Designing an antibody against an Aeromonas peptidase S74 domain-containing protein

The target was a peptidase S74 domain-containing protein from Aeromonas, possibly just one domain of it. Its site consisted mainly of loops and short strands, with a helix alongside. Nothing here was measured: the structures were computed, and each mutation's effect was inferred from the predicted interface.

The target sequence was: MKTLPKDIKMANFFALPLARSMDGAIGDVVDRNGVSVFYVQDSKNFLGKTGAEKVELRNQYAEAAAIAVNAYDDMSARIEQLTAEIAELKAKLAEKQ

The starting antibody Fv was: VH: QVQLVQSGAEVKKPGSSVKVSCKASGGSINDFVLSWVRQAPGQGLEWMGWIDPVRGTTNYAQKFQGRVIITADESSNTAYMELNSLKSEDTAVYYCAKLKLIVDNNRYATYTRVFDIWGQGTMVTVSS VL: DIVLTQTPLSLPVSLGDQASISCRSSQSLLHSNGNNYLHWYLQKPGQSPKLLIYKASNRFSGVPDRFSGSGSGTDFTLKISRVEAEDLGVYFCSQDIPGGSITFGAGTKLELK

Numbering runs sequentially along each chain. Antibody residues are marked heavy or light, and all others belong to the target. The incumbent, meaning the best design so far, was the parent and comparator of each variant.

Consider first heavy V33Y + light N58E, which was predicted to worsen binding. Heavy Val33, in CDR-H1, had made a backbone hydrogen bond with target Asn33 and rested against Gly34 and Val35, while light Asn58 had no steady contact. The variant could not be placed reliably. A tyrosine may have been too large so close to the target's backbone, though the light mutation could have contributed.

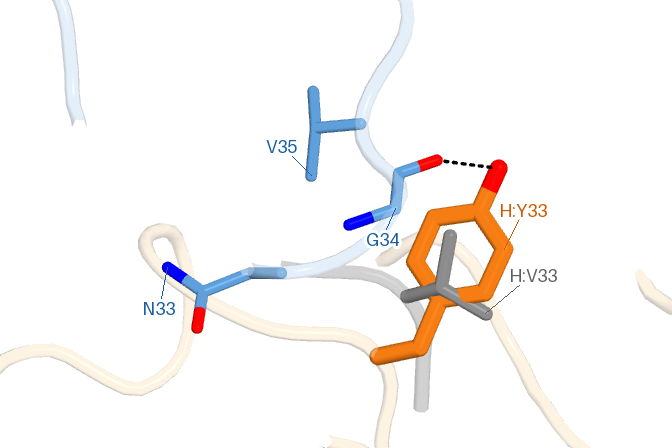
Heavy V33Y is shown beside target Asn33, Gly34 and Val35, with the old side chain gray, the new one orange and target residues blue. Here and below, any dashes link polar atoms that lie close in one sampled model; the text follows the consensus of the predictions, so the two can differ.

Bearing heavy L99V + Y111F, the antibody was expected to bind less strongly. In CDR-H3, heavy Leu99 had only grazed the target, but heavy Tyr111 had lain against Ala19, Ser21, Met22 and Val30 and hydrogen-bonded to the Met22 backbone. No dependable complex emerged. Phenylalanine keeps the ring without the hydroxyl, so losing that bond was a plausible cause.

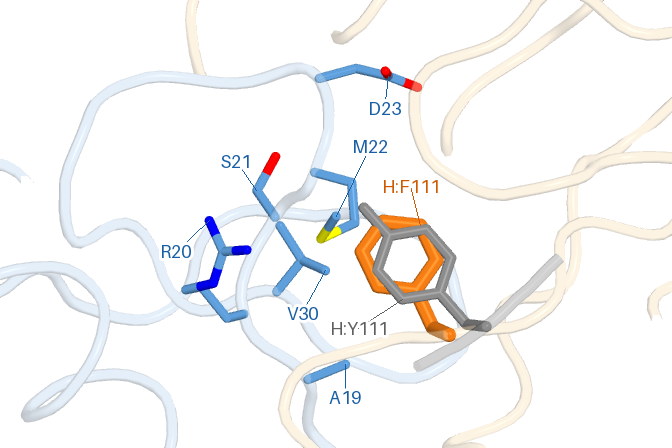
Heavy Y111F is shown with target Ala19 through Asp23 and Val30.

For heavy D52M + L101N, the prediction was weakened binding. Heavy Asp52, in CDR-H2, had brushed target Gly34 through Ser36. Heavy Leu101 had packed against Val30, Arg32 and Gly34 and paired its backbone with that of Arg32. The variant's position was uncertain, perhaps because polar asparagine was a poor substitute in that nonpolar packing.

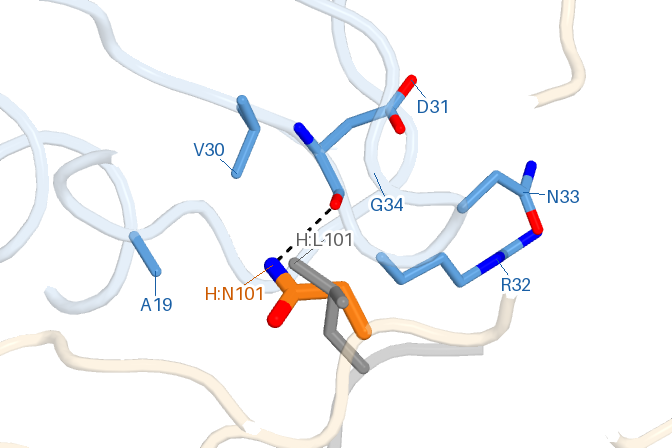
Heavy L101N is shown with target Ala19 and Val30 through Gly34.

Next came heavy L101Y + Y108V, which tended to worsen modelled binding. Heavy Tyr108 had scarcely reached target Glu63, making the loss of the well-packed heavy Leu101 the likelier cause. With no reliable structure, it could only be inferred that a ring fitted that space poorly.

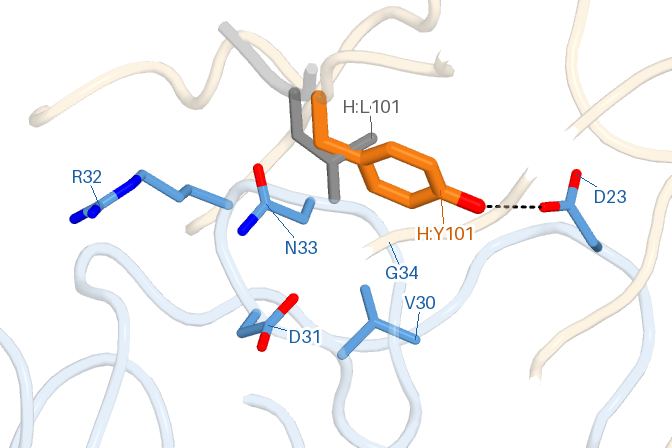
Heavy L101Y is shown with target Asp23 and Val30 through Gly34.

With heavy V33L + A109R, the antibody was predicted to bind less strongly. Heavy Ala109 had sat against target Glu63, so an arginine might have offered a salt bridge, but no convincing arrangement was found. Both mutations enlarged small contacting residues, and either could have caused crowding.

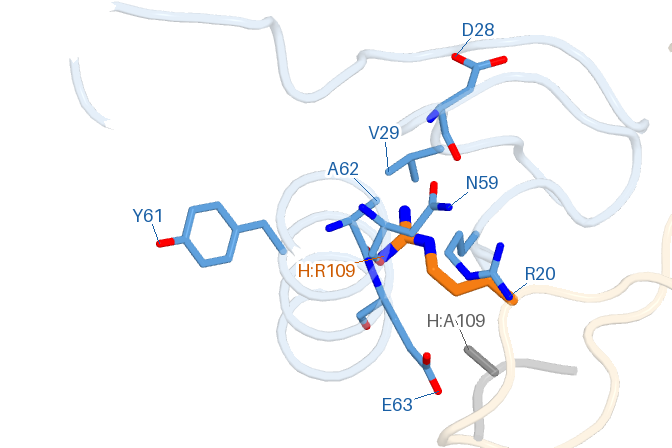
Heavy A109R, laid onto the earlier design's pose, is shown near target Arg20, Asp28, Asn59 and Glu63.

The computed call on heavy K100Y + N106K was improved binding. Heavy Lys100 had hardly touched target Arg32, whereas tyrosine packed against it and formed a hydrogen bond. Replacing a positive charge beside an arginine with a polar aromatic ring plausibly helped. Heavy position 106 had no steady contact before or after, and heavy Arg107 gained a salt bridge to Glu63. This variant became the incumbent.

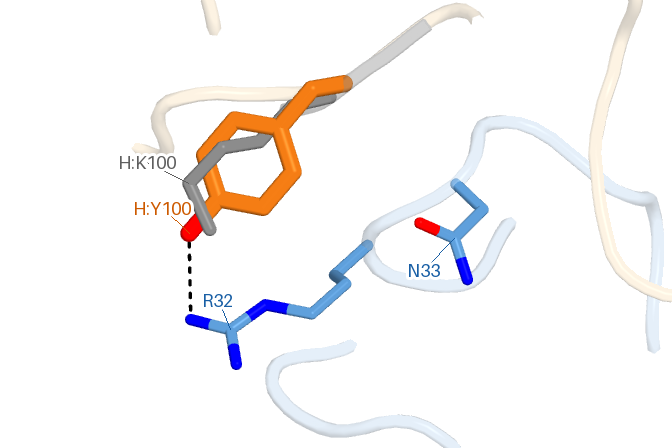
Heavy K100Y is shown with target Arg32 and Asn33.

Consider then heavy K98M + L99F + Y108R + Y111I, which was predicted to worsen binding greatly. It removed the side chains behind heavy Lys98's hydrogen bond to target Asn33, heavy Tyr108's packing on Ile67 and Asn70, and heavy Tyr111's hold on the Met22 loop. It also enlarged the peripheral heavy Leu99. The complex could not be modelled with confidence, and the blame could not be divided.

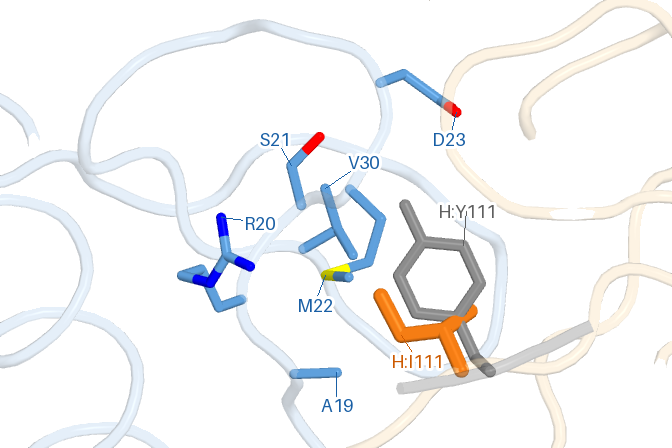
Heavy Y111I is shown with target Ala19 through Asp23 and Val30.

Bearing heavy V103I + A109P, the antibody was expected to bind more strongly. Heavy Ile103 kept the valine's contact with target Pro17, while heavy Pro109 exchanged alanine's contact with Glu63 for nonpolar packing on Ala19 and Ile67. Heavy Arg107 lost its salt bridge, and heavy Tyr108 its packing on the helix. In return, heavy Lys106 packed and hydrogen-bonded with Asn70 and formed a salt bridge to Asp74. Proline's rigidity may have repositioned the loop, though neither mutation was tested alone. Both were carried forward.

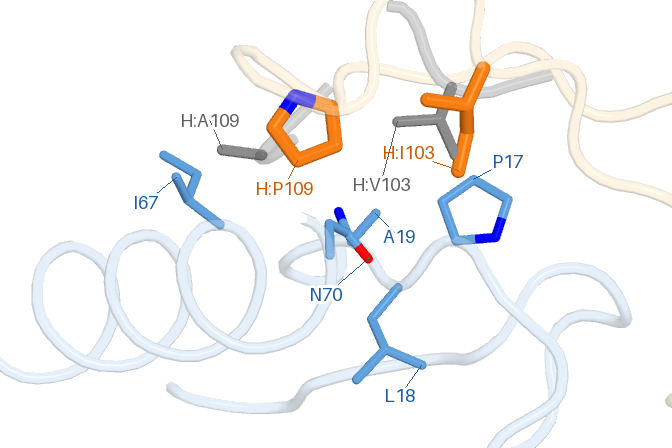
Heavy A109P and V103I are shown with target Pro17 through Ala19, Ile67 and Asn70, with the old binder laid onto the new pose.

For heavy D31H + F32E + Y100H + T110L, the prediction was greatly weakened binding. Heavy positions 31 and 110 kept their contacts with target Asn33 and Met22. However, heavy Glu32 lost phenylalanine's packing on Asn33, and heavy His100 only skimmed Arg32. Heavy Val33's backbone bond also disappeared, as did heavy Asp52's packing on Val35 and heavy Arg55's bond to Ser36. Losing the two larger rings may have loosened this whole edge.

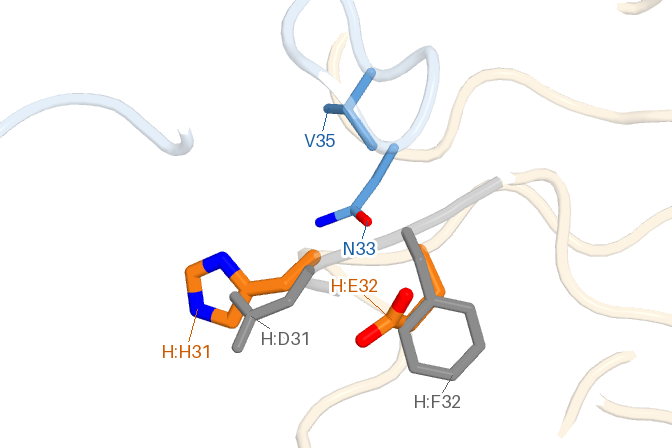
Heavy D31H and F32E are shown with target Asn33 and Val35.

Then came heavy R107Y + R113K with light G99E + G100S, which tended to improve modelled binding. Heavy Arg107 had been barely in reach of target Ile67, whereas tyrosine lay against Ala71 and hydrogen-bonded to Asp74, apparently suiting the helix's mixed surface. Heavy Lys113 preserved arginine's salt bridge to Asp23. In CDR-L3, light Glu99 traded glycine's backbone bonds to Met22 and Asp23 for packing on Asp23 and Gly24, while light position 100 stayed out of steady contact. All four entered the incumbent, with the credit undivided.

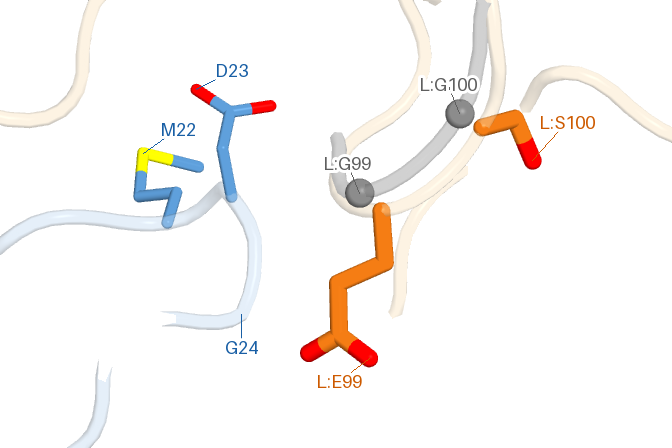
Light G99E and G100S are shown with target Met22, Asp23 and Gly24.

With heavy Y100L + L101F + K106D + Y111A, the antibody was predicted to bind far less strongly. These mutations replaced both residues packed against target Arg32, reversed the charge facing Asp74, and removed the ring from the Met22 loop. No trustworthy structure remained to separate their effects.

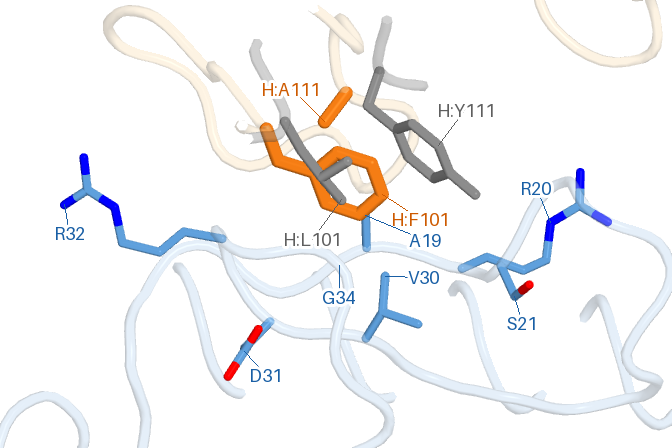
Heavy L101F and Y111A are shown with target Ala19 through Ser21, Val30 through Arg32, and Gly34.

The computed call on just heavy Y100L + Y111A was greatly weakened binding. Heavy Leu100 lost tyrosine's packing and hydrogen bond with target Arg32. Heavy Ala111 merely brushed Ala19, giving up the bonds to Met22 and Asp23, and neighbouring heavy Thr110 lost Met22. New packing by heavy Leu101 and Ile103 did not compensate. At least one of the two tyrosines therefore seemed to matter a great deal.

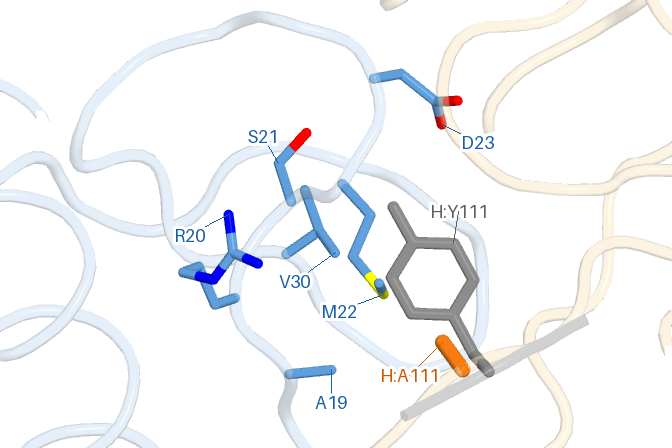
Heavy Y111A is shown with target Ala19 through Asp23 and Val30.

Consider heavy L99V + Y107R, which was predicted to worsen binding. Heavy position 99 remained marginal, but the restored heavy Arg107 only grazed target Ile67, forfeiting tyrosine's contacts with Ala71 and Asp74. Heavy Lys106 also lost its packing on Pro17. This supported tyrosine at heavy 107, although L99V had appeared in an earlier losing variant too.

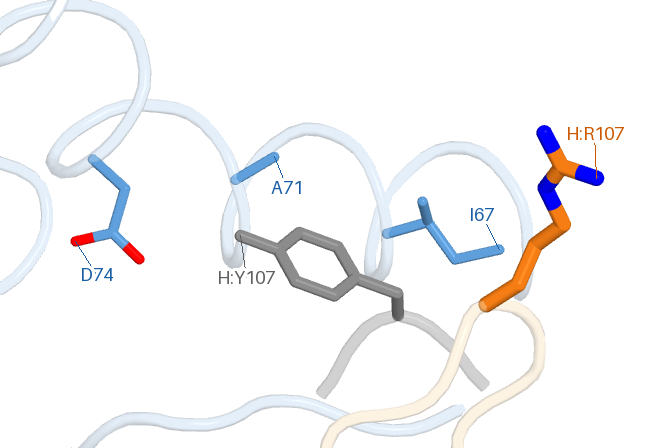
Heavy Y107R is shown with target Ile67, Ala71 and Asp74.

Bearing heavy L99I + L101T, the antibody was expected to bind far less strongly. Heavy Leu99 had little contact to lose, while heavy Leu101 had lain against target Arg32 and Gly34. The variant had no dependable placement, and the shorter, more polar threonine may have failed to fill leucine's space.

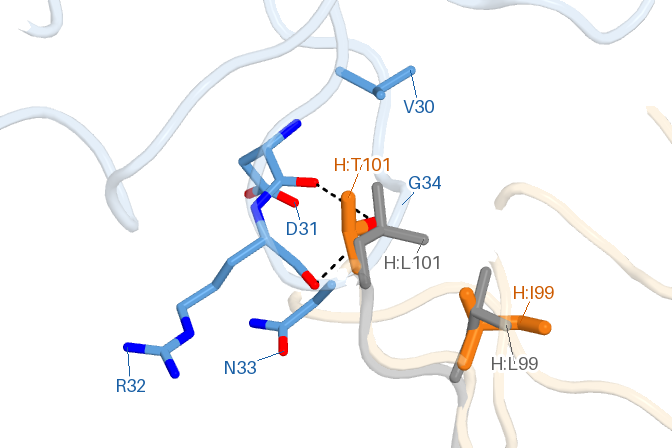
Heavy L101T and L99I are shown with target Val30 through Gly34.

For heavy L101F + K113F, the prediction was greatly weakened binding. One ring replaced the leucine beside target Arg32, and the other removed the charge that had paired with Asp23. The binding arrangement was left unresolved, and poor fit, the lost salt bridge or both could have been responsible.

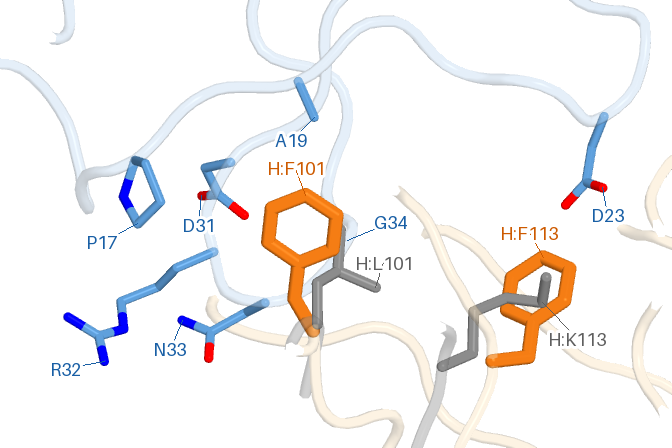
Heavy L101F and K113F are shown with target Pro17, Ala19, Asp23 and Asp31 through Gly34.

The best design thus carried heavy K100Y + V103I + N106K + R107Y + A109P + R113K and light G99E + G100S. Its interface was modelled with confidence, and it was predicted to bind far better than the start.

Its sequence was: VH: QVQLVQSGAEVKKPGSSVKVSCKASGGSINDFVLSWVRQAPGQGLEWMGWIDPVRGTTNYAQKFQGRVIITADESSNTAYMELNSLKSEDTAVYYCAKLYLIIDNKYYPTYTKVFDIWGQGTMVTVSS VL: DIVLTQTPLSLPVSLGDQASISCRSSQSLLHSNGNNYLHWYLQKPGQSPKLLIYKASNRFSGVPDRFSGSGSGTDFTLKISRVEAEDLGVYFCSQDIPESSITFGAGTKLELK

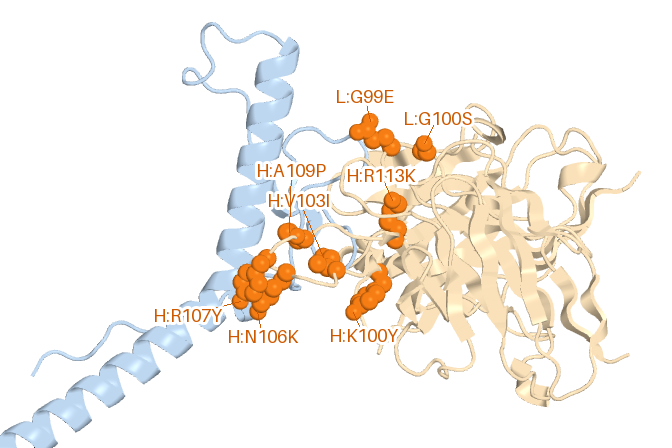
The final complex is shown with the target pale blue, the binder pale orange and side chains that differ from the start as orange spheres.

Overall, the predictions favored a binder whose CDR-H3 spanned three patches. At target Arg32 through Val35, they favored tyrosine at heavy 100, leucine at 101, a compact valine at 33 and phenylalanine at 32, with heavy Lys98 bonding to Asn33 and heavy Arg55 to nearby Asp28. At target Pro17 through Asp23, they favored nonpolar residues at heavy 103 and 109, tyrosine's ring and hydroxyl at 111, and a positive charge at 113. On the helix, they favored lysine at heavy 106 and tyrosine at 107, both reaching Asp74.

The changes to avoid were enlarging heavy Val33, replacing heavy Leu101 with polar or aromatic residues, giving up the contacting tyrosines, and removing positive charges facing the target's aspartates. Because mutations always came in groups, each of these preferences remained an inference.